Antibody recognition of PilF: side-chain swaps across a helical patch

The target is PilF, a helical protein needed to assemble type IV pili; the chain used here may be only one of its domains. The site poses a mixed chemical problem. Aromatic and aliphatic side chains offer greasy surface, but a proline and a glycine leave shallow ground between them, and acidic, basic and amide groups surround the whole. A binder must bury apolar side chains without stranding polar ones, and must match each charge it meets. The binder is an antibody Fv, a heavy chain (H:) paired with a light chain (L:). Every structure and every outcome below is computed, not measured, so whether any of these designs really binds is unknown.

Target sequence: MPKPGTEGSSVHRKLPKVKRVQTDDERVDEDLKVAKFYMRDDNLPGAYLRAQDAVKTQPDYSAAHYALAEIAQKMKKKDEAIAEFQTYLKLDPDGERAKEAHKALDQLK

Starting Fv, the first parent sequence: VH: EVQLVESGGGLVKPGGSLKLSCAASGFTISDYFMSWVRQTPEKRLEWVAMIANDGDTTYYPDSVKGRFTISRDNAKNTLYLQMSSLRSEDTAMYYCARIGLPLNFDYWGQGTLVTVSA VL: DIQMTQSPASQSASLGESVTITCLASQTINNFLAWYQQKPGKSPQLLIYAADNLEDGVPSRFSGSGSGTKFSFKISSLQAEDFVSYYCQQSSSSSLTFGGGTKLEIK

Predicted starting complex, target first:
């Protein structure tokens, strides 16, 4: 029976990574983080795909709609951007981005 | 099961045009960005076009920009590549590909050969 | 465009050995890298996405690692069907680019 505590050599075996099915929350969090990285690099198709997946996965999550709206706006998809900002405000009228969403809608009209 | 079947390849002279088609089955292409990727005789892989799921936005590398046009008919589940002003360096096997979430190519067709030769 | 320098261009190995293929990006690409296998006469097939995630149905002897500019693809315990060609591809930029490929040959 090996004794734990041999110095300098940890007897703790590195456990294999457990591959588990992502929850919807985890998937959406990943989508939005990756979309943000893509936006920084001006990779609009990458950002748009991830934001679309986030909205599809959790259609009632206001932050996903805001992300898609911003990306659509930068892609010059005016009608989609308007619809997604409006959906954000419908879902979260006092949300952290509500002021920005109203400003964006004013500029898109 | 997911299938992508390309057609329309052939022999064409420099300066000529061809239109490639890709028939998709086993999934609805309107849910996906779609792409064309080519493989040269030297076995190099080159992305040549990408189109958003609604058809409104397209992307091209500089090597084909202005000469190639990607389009889609979502009602027919079909992707197209219109090639014009063809050059000898456009000789390749042309693959239709589906784009996955991290902008990778998760399904490929079997390809259609385009040969541009005098 | 982001250039992907893949090495080696060809590699000989024996059944049951392990091999490592590398891709170097001309600038950081975070973990936005995929690996493909291409059998002769067939189209490429996705093996690994986001640097280290195996596509469903891909045997566990395939693995990927790396981030930033240097990426590795490893095959452990080589099987006869593994002696084919492999390509990396970056998706950090919307101008998607591939490595030059590695042909793996049985010794």
């Amino acid at each position: 029976m090996p004794k734990p505590g041999t110095e300098g050599s940890s007897v703790h075996r590195k456990l294999p990574k457990v591959k588990r099915v992502q929850t919807d929350d985890e998937r959406v969090d990943e989508d939005l983080k990756v979309a943000k990285f893509y936006m920084r690099d001006d990779n609009l198709p990458g950002a748009y795909l991830r934001a679309q997946d986030a909205v599809k996965t959790q259609p009632d999550y206001s932050a996903a709609h805001y992300a898609l709206a911003e990306i659509a706006q930068k892609m010059k998809k005016k009608d989609e951007a308007i619809a997604e900002f409006q959906t954000y405000l419908k879902l979260d009228p006092d949300g952290e981005r509500a002021k920005e969403a109203h400003k964006a809608l004013d500029q898109l009209k | 099961e997911v299938q992508l079947v390309e057609s329309g390849g052939g022999l064409v002279k420099p300066g000529g045009s061809l239109k490639l088609s890709c028939a998709a089955s086993g999934f609805t292409i309107s849910d996906y960005f779609m792409s064309w990727v080519r493989q040269t005789p030297e076995k190099r892989l080159e992305w040549v076009a990408m189109i958003a799921n609604d058809g409104d936005t397209t992307y091209y590398p500089d090597s084909v920009k202005g000469r190639f046009t990607i389009s889609r008919d979502n009602a027919k589940n079909t992707l197209y590549l219109q090639m014009s002003s063809l050059r000898s360096e456009d000789t390749a096997m042309y693959y239709c590909a589906r784009i996955g979430l991290p902008l990778n190519f998760d399904y490929w067709g079997q390809g259609t050969l385009v040969t541009v030769s005098a | 465009d982001i250039q992907m320098t893949q090495s080696p261009a060809s590699q000989s190995a024996s059944l049951g050995e392990s091999v490592t293929i590398t891709c170097l990006a001309s600038q950081t690409i975070n973990n936005f890298l995929a690996w493909y296998q291409q059998k002769p006469g067939k189209s490429p097939q996705l093996l690994i996405y986001a640097a280290d995630n195996l596509e469903d149905g891909v045997p566990s002897r395939f693995s990927g690692s790396g981030s930033g500019t240097k990426f590795s693809f490893k095959i452990s315990s080589l099987q006869a069907e593994d002696f084919v060609s492999y390509y990396c591809q970056q998706s950090s930029s919307s101008s998607l680019t591939f490595g030059g490929g590695t042909k793996l040959e049985i010794k």

Numbering runs sequentially along each chain, not by an antibody scheme. In the starting model, H:Phe33 sits against the target's Pro45, Tyr48 and Leu49, while H:Leu103 covers Gly46 and H:Leu101 lies along Arg50 and Asp53. H:Asp54 and H:Asp56 both form salt bridges with the target's Lys77. From the light chain, L:Phe32 fills a space among the target's Val34, Phe37 and Tyr38, and the backbone of the third CDR loop hydrogen-bonds to Asn43.

The first variant is H:p.Phe33Tyr/H:p.Leu103Phe, pairing a swap in CDR-H1 with one in CDR-H3. It is far inferior to the parent sequence by the score, and the parent stays. In the parent, H:Phe33 touches the target's Pro45, Tyr48 and Leu49, and H:Leu103 touches Gly46. In the variant neither new side chain is placed with any confidence. The added hydroxyl and the larger ring may be poorly accommodated on this apolar ground, though the pair cannot say which swap does the harm.

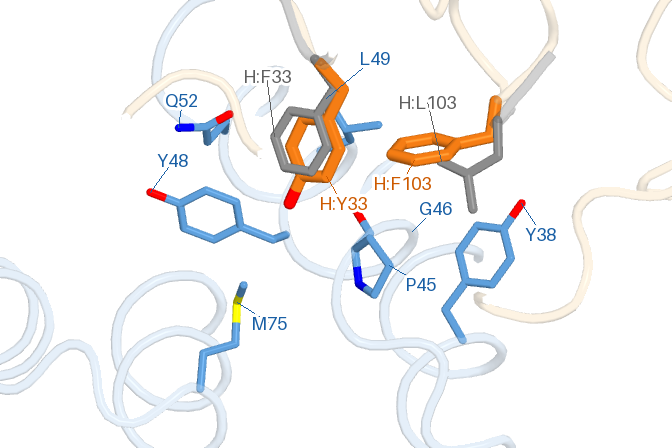
Close-up of H:p.Leu103Phe and H:p.Phe33Tyr, with the variant laid onto the parent's pose: old side chains gray, new ones orange, and the target's Tyr38, Pro45, Gly46, Tyr48, Leu49, Gln52 and Met75 blue. Dashes in these pictures mark polar contacts in a single prediction; the description keeps to bonds found in a majority of the models.

Next comes H:p.Tyr59Phe/L:p.Ser92Lys, in CDR-H2 and CDR-L3. Its predicted binding is about equal to the parent's, so neither swap is carried forward. H:Phe59 keeps the contact with the target's Pro45 that H:Tyr59 makes, which suggests that the tyrosine hydroxyl matters little here. L:Lys92 keeps the backbone hydrogen bond to Asn43 and adds a salt bridge with Asp41. That new bridge brings no visible net gain in this pairing.

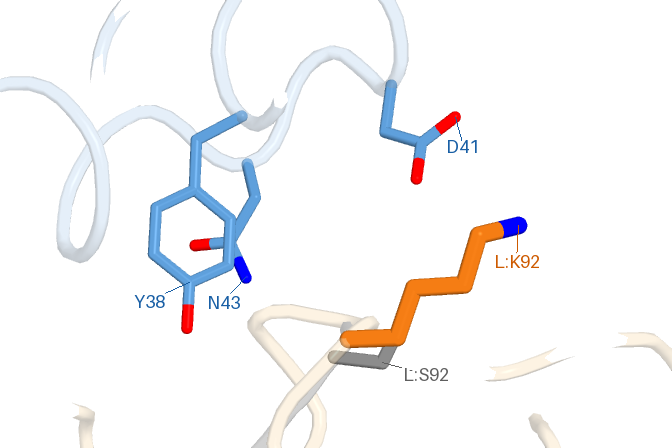
Close-up of L:p.Ser92Lys beside the target's Tyr38, Asp41 and Asn43.

The variant H:p.Asp54Glu/H:p.Leu101Ala changes CDR-H2 and CDR-H3. It is predicted to impair binding, and the parent sequence is kept. H:Asp54 has a salt bridge with the target's Lys77, but H:Glu54 finds no stable partner despite carrying the same charge. H:Leu101 lies against Arg50 and Asp53, whereas H:Ala101 reaches only Leu49. Hydrogen bonds from H:Asn53 to Gln52 and from H:Thr57 to Lys77 also disappear. The smaller alanine probably covers less surface, but the two swaps are not separated.

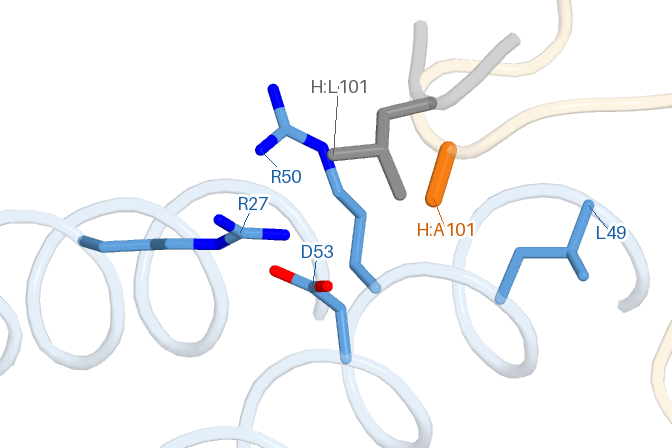
Close-up of H:p.Leu101Ala beside the target's Arg27, Leu49, Arg50 and Asp53.

H:p.Leu103Thr/L:p.Asn30Gly follows, joining CDR-H3 to CDR-L1. By the score it is far inferior, and the parent remains in place. H:Leu103 covers the target's Gly46 and L:Asn30 only grazes Phe37; in the variant, neither replacement has a reliable position. Threonine is smaller and more polar than leucine, so lost apolar contact is a plausible cause, with the glycine swap as a possible contributor.

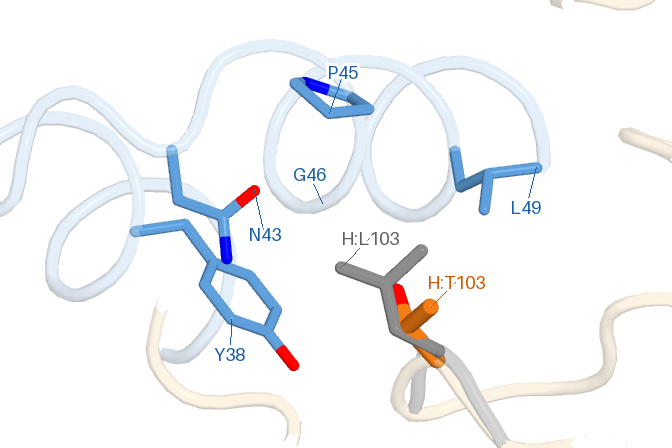
Close-up of H:p.Leu103Thr, with the variant laid onto the parent's pose, beside the target's Tyr38, Asn43, Pro45, Gly46 and Leu49.

H:p.Pro102Asp is a single swap in CDR-H3. It is far superior by the score and becomes the new parent sequence. H:Pro102 makes only slight contact with the target's Tyr38 and Arg50. H:Asp102 forms a salt bridge with Arg50 and both hydrogen-bonds to and lies against Tyr38. The likeliest reason is simple charge matching: an acid now faces a base that proline could not engage. The gain comes even though H:Asn53 loses its hydrogen bond to Gln52 and H:Thr57 loses its contacts with Met75 and Lys77.

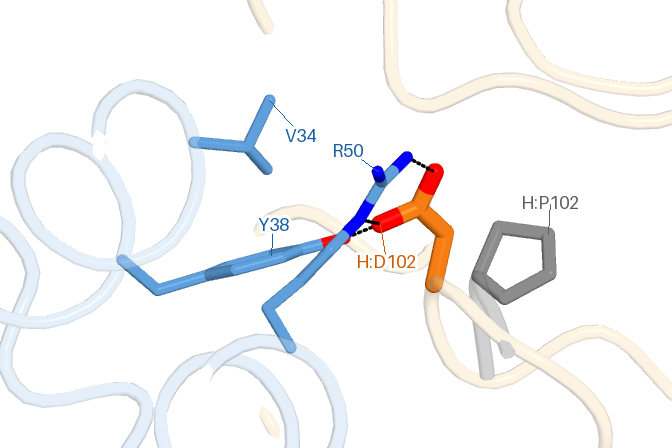
Close-up of H:p.Pro102Asp beside the target's Val34, Tyr38 and Arg50.

On that new parent, H:p.Asn53Gln/L:p.Ser92Lys changes CDR-H2 and CDR-L3. The variant is predicted to improve binding, and both swaps are carried forward. H:Asn53 has only loose contact with the target's Tyr48 and Gln52, while H:Gln53 hydrogen-bonds to Gln52, perhaps because its longer side chain reaches farther. L:Lys92 again pairs with Asp41 and keeps the backbone hydrogen bond to Asn43. The same lysine gave no net change beside H:p.Tyr59Phe, so its share of this gain is uncertain.

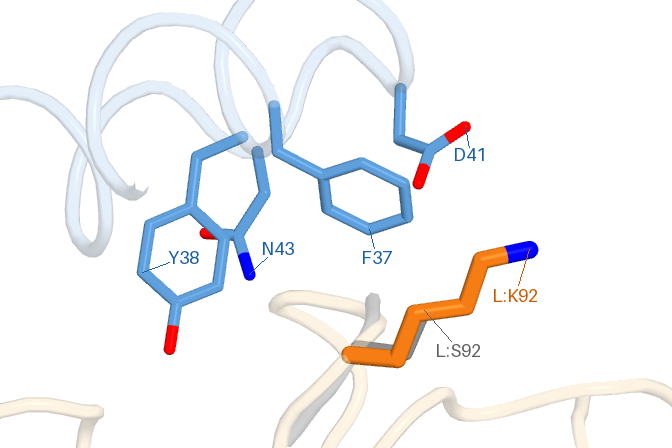
Close-up of L:p.Ser92Lys beside the target's Phe37, Tyr38, Asp41 and Asn43.

The variant H:p.Ile29Phe/H:p.Thr57Asn places one swap in CDR-H1 and one in CDR-H2. It is superior by the score, and the parent sequence now includes both. H:Thr57 merely brushes the target's Lys77. H:Asn57 hydrogen-bonds to Lys77 and to the backbone of Met75, and also rests against Met75. An amide is well suited to such polar partners, which may explain the gain. Position 29 has no stable target contact before or after, so the model shows no direct role for H:Phe29, but its effect is not isolated.

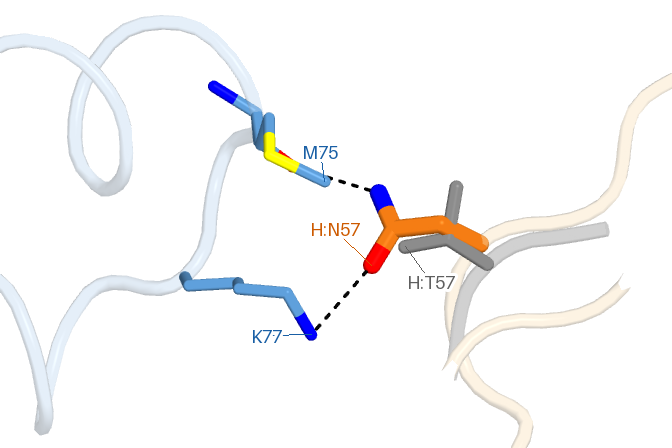
Close-up of H:p.Thr57Asn beside the target's Met75 and Lys77.

H:p.Tyr59Trp/H:p.Leu101Ile then alters CDR-H2 and CDR-H3. Predicted binding is essentially unchanged, and the parent stands. H:Trp59 keeps the target's Pro45 and adds Met75, while H:Ile101 holds Arg50 and Asp53 but gives up Leu49. H:Asp102 also loses its contacts with Tyr38. Isoleucine is close to leucine in size and greasiness, which fits the small effect; gains and losses may also cancel.

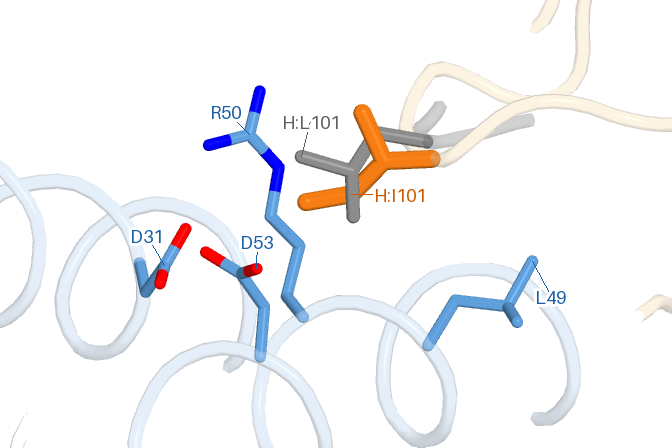
Close-up of H:p.Leu101Ile beside the target's Asp31, Leu49, Arg50 and Asp53.

In CDR-L3, L:p.Ser93Arg/L:p.Ser94Glu scores level with the parent sequence, which is retained. L:Ser93 lightly touches the target's Asn43, and L:Arg93 adds only a light touch on Asp41. L:Ser94 sits against Asn43 and Pro45; L:Glu94 keeps Pro45 alone. The new charges form no salt bridge in the model, a likely reason for the lack of benefit.

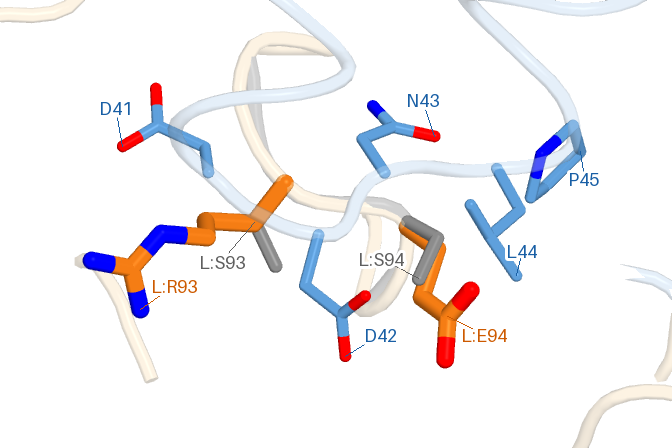
Close-up of L:p.Ser94Glu and L:p.Ser93Arg beside the target's Asp41, Asp42, Asn43, Leu44 and Pro45.

L:p.Asp56Glu, a single swap in CDR-L2, makes no real difference to predicted binding and is not adopted. L:Asp56 is only marginally in contact with the target's Lys19, and L:Glu56 has no stable contact at all. Keeping the same charge while losing so faint a touch would be expected to change little.

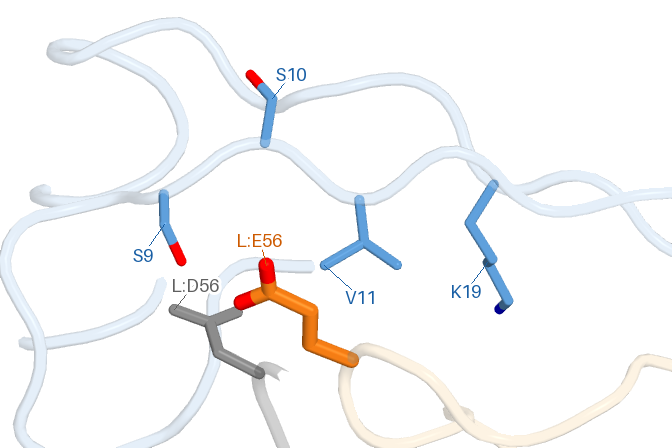
Close-up of L:p.Asp56Glu beside the target's Ser9, Ser10, Val11 and Lys19.

With L:p.Ser91Tyr, in CDR-L3, the score is again about even, and the parent continues. The backbone hydrogen bond from position 91 to the target's Asn43 survives. Because the backbone makes that bond, the identity of the side chain may matter less. H:Leu101 loses Leu49 and H:Asp102 no longer lies against Tyr38, yet neither loss registers as a clear penalty.

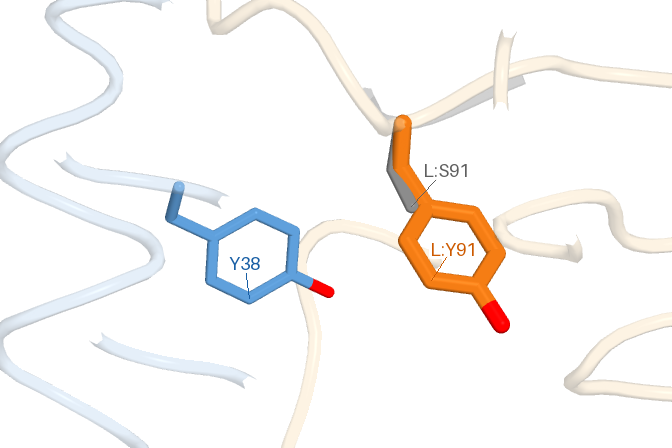
Close-up of L:p.Ser91Tyr beside the target's Tyr38.

L:p.Ser94His tests a larger, aromatic side chain in CDR-L3. The result is no clear change, so serine stays in the parent sequence. Both L:Ser94 and L:His94 lie against the target's Asn43 and Pro45. The extra size brings no new partner, which is consistent with the flat outcome.

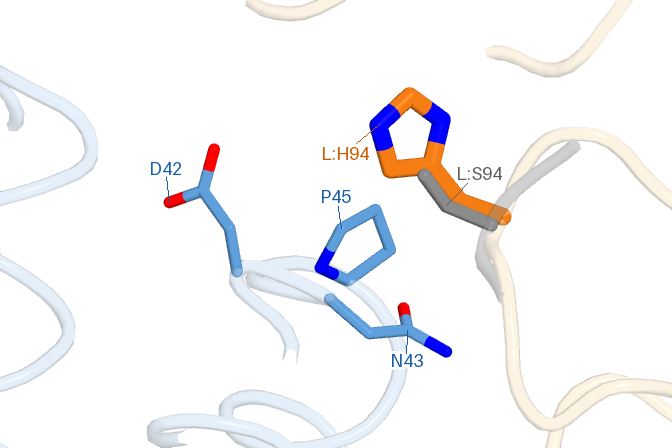
Close-up of L:p.Ser94His beside the target's Asp42, Asn43 and Pro45.

L:p.Asn30Tyr, in CDR-L1, is likewise comparable to the parent by the score, and it is not carried forward. L:Asn30 has slight contact with the target's Phe37, whereas L:Tyr30 settles firmly against it. Meanwhile L:Ser94 gives up its contact with Asn43. An aromatic pairing looks attractive on paper, but here it yields no predicted advantage, perhaps because the lost contact offsets it.

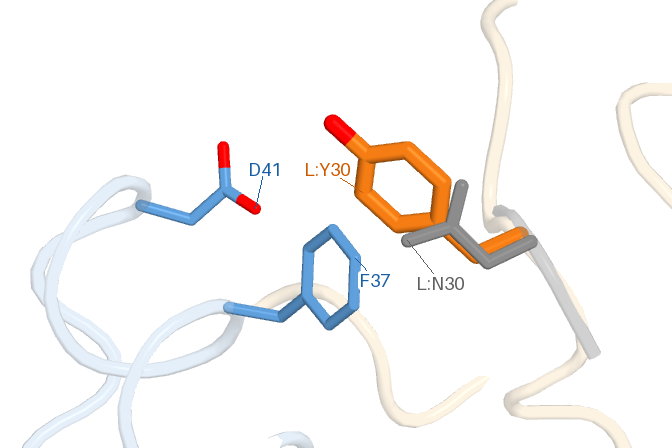
Close-up of L:p.Asn30Tyr beside the target's Phe37 and Asp41.

The variant H:p.Phe33Glu/L:p.Ser94Arg brings a charge to each chain, in CDR-H1 and CDR-L3. It is predicted to impair binding severely, and the parent is kept. H:Phe33 spans the target's Pro45, Tyr48 and Leu49; H:Glu33 retains only Leu49. L:Arg94 loses both Asn43 and Pro45, and the whole pose shifts. A charged group is a poor replacement for an aromatic ring on apolar surface, though the arginine may share the blame.

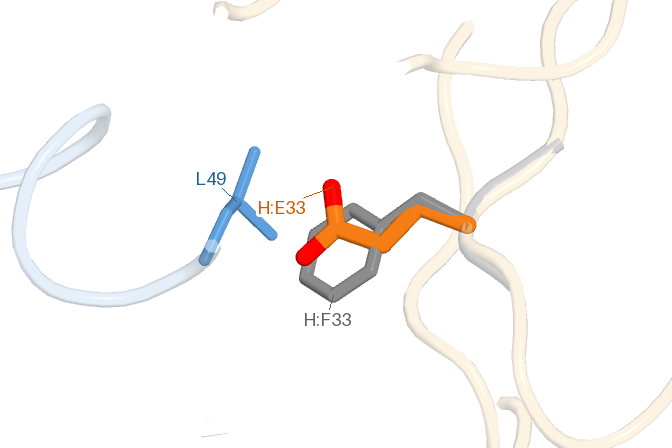
Close-up of H:p.Phe33Glu, with the old binder laid onto the new pose, beside the target's Leu49.

L:p.Asn30Ser returns to CDR-L1 with a smaller polar side chain. Predicted binding holds steady, and asparagine remains in the parent sequence. L:Ser30 makes a somewhat firmer contact with the target's Phe37 than L:Asn30 does. Such a small side chain probably adds too little contact to matter.

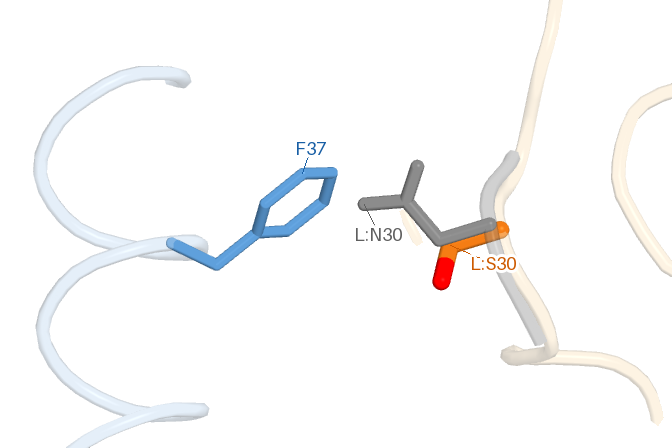
Close-up of L:p.Asn30Ser beside the target's Phe37.

L:p.Ser94Asn, in CDR-L3, is neither superior nor inferior by any clear margin, and the parent is unchanged. L:Asn94 keeps the target's Pro45 but loses the contact with Asn43 that L:Ser94 makes. The amide finds no hydrogen bond in the model, so there is no evident source of gain.

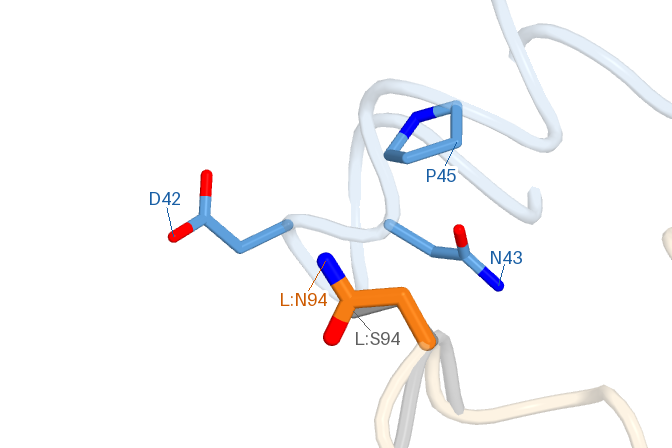
Close-up of L:p.Ser94Asn beside the target's Asp42, Asn43 and Pro45.

H:p.Leu103Arg/L:p.Ser91Pro alters both third CDR loops. It is far inferior by the score, and the parent sequence stands. H:Leu103 covers the target's Pro45 and Gly46; H:Arg103 keeps Gly46 and turns to Tyr38 instead of Pro45. L:Pro91 loses the backbone hydrogen bond to Asn43, although L:Ser93 gains one there. H:Asp102 also loses Tyr38, but similar losses came with little change in earlier variants. Placing a charge where an apolar side chain sat is a likely problem, with the proline's part unresolved.

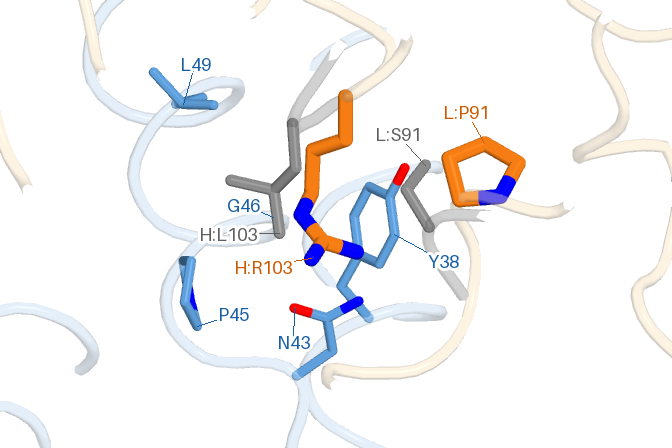
Close-up of H:p.Leu103Arg and L:p.Ser91Pro beside the target's Tyr38, Asn43, Pro45, Gly46 and Leu49.

The overall best is therefore the parent sequence that carries H:p.Pro102Asp, H:p.Asn53Gln, L:p.Ser92Lys, H:p.Ile29Phe and H:p.Thr57Asn. It is far superior to the starting Fv by the score, and its interface is modelled with confidence.

Best design: VH: EVQLVESGGGLVKPGGSLKLSCAASGFTFSDYFMSWVRQTPEKRLEWVAMIAQDGDNTYYPDSVKGRFTISRDNAKNTLYLQMSSLRSEDTAMYYCARIGLDLNFDYWGQGTLVTVSA VL: DIQMTQSPASQSASLGESVTITCLASQTINNFLAWYQQKPGKSPQLLIYAADNLEDGVPSRFSGSGSGTKFSFKISSLQAEDFVSYYCQQSKSSSLTFGGGTKLEIK

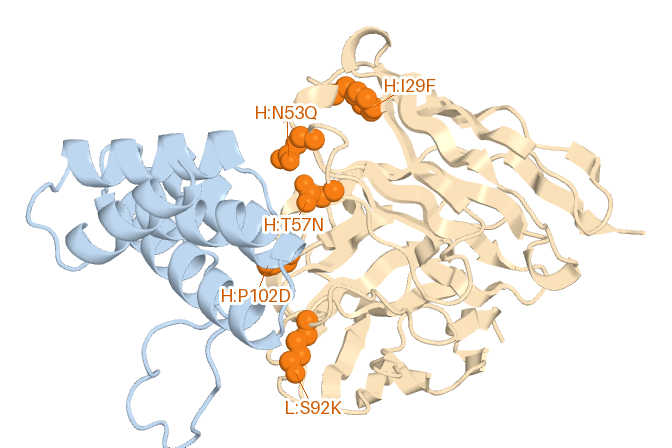
The whole final complex, with the target pale blue, the binder pale orange, and the side chains that differ from the start shown as orange spheres.

For this target, the predictions favor an apolar core ringed by matched polar contacts. At H:33, keep phenylalanine against Pro45, Tyr48 and Leu49: tyrosine and glutamate both appear in far inferior variants, each alongside another swap. At H:103, keep leucine over Pro45 and Gly46. Phenylalanine, threonine and arginine all coincide with large predicted losses, and although each had a companion swap, the pattern argues against added bulk, polarity or charge there. H:101 seems to want a branched aliphatic side chain, since isoleucine is tolerated and alanine accompanies a loss.

The clearest single lesson is at H:102, where an acid facing the target's Arg50 and Tyr38 brings a large predicted gain on its own. Around it, the model supports glutamine at H:53 for Gln52, asparagine at H:57 for Met75 and Lys77, and lysine at L:92 for Asp41, but these arrived in pairs and their separate worth is unknown. Aspartate at H:54 is the safer choice opposite Lys77, because glutamate loses that salt bridge in an inferior pair.

Other positions offer less leverage. H:59 accepts phenylalanine or tryptophan in pairs that change little. L:30 tolerates tyrosine or serine, L:94 tolerates histidine or asparagine, L:91 tolerates tyrosine, and L:56 tolerates glutamate, all without clear gain. Avoid putting charge on the apolar core, and do not assume that a new contact in the model means stronger predicted binding: several variants here gain one and go nowhere.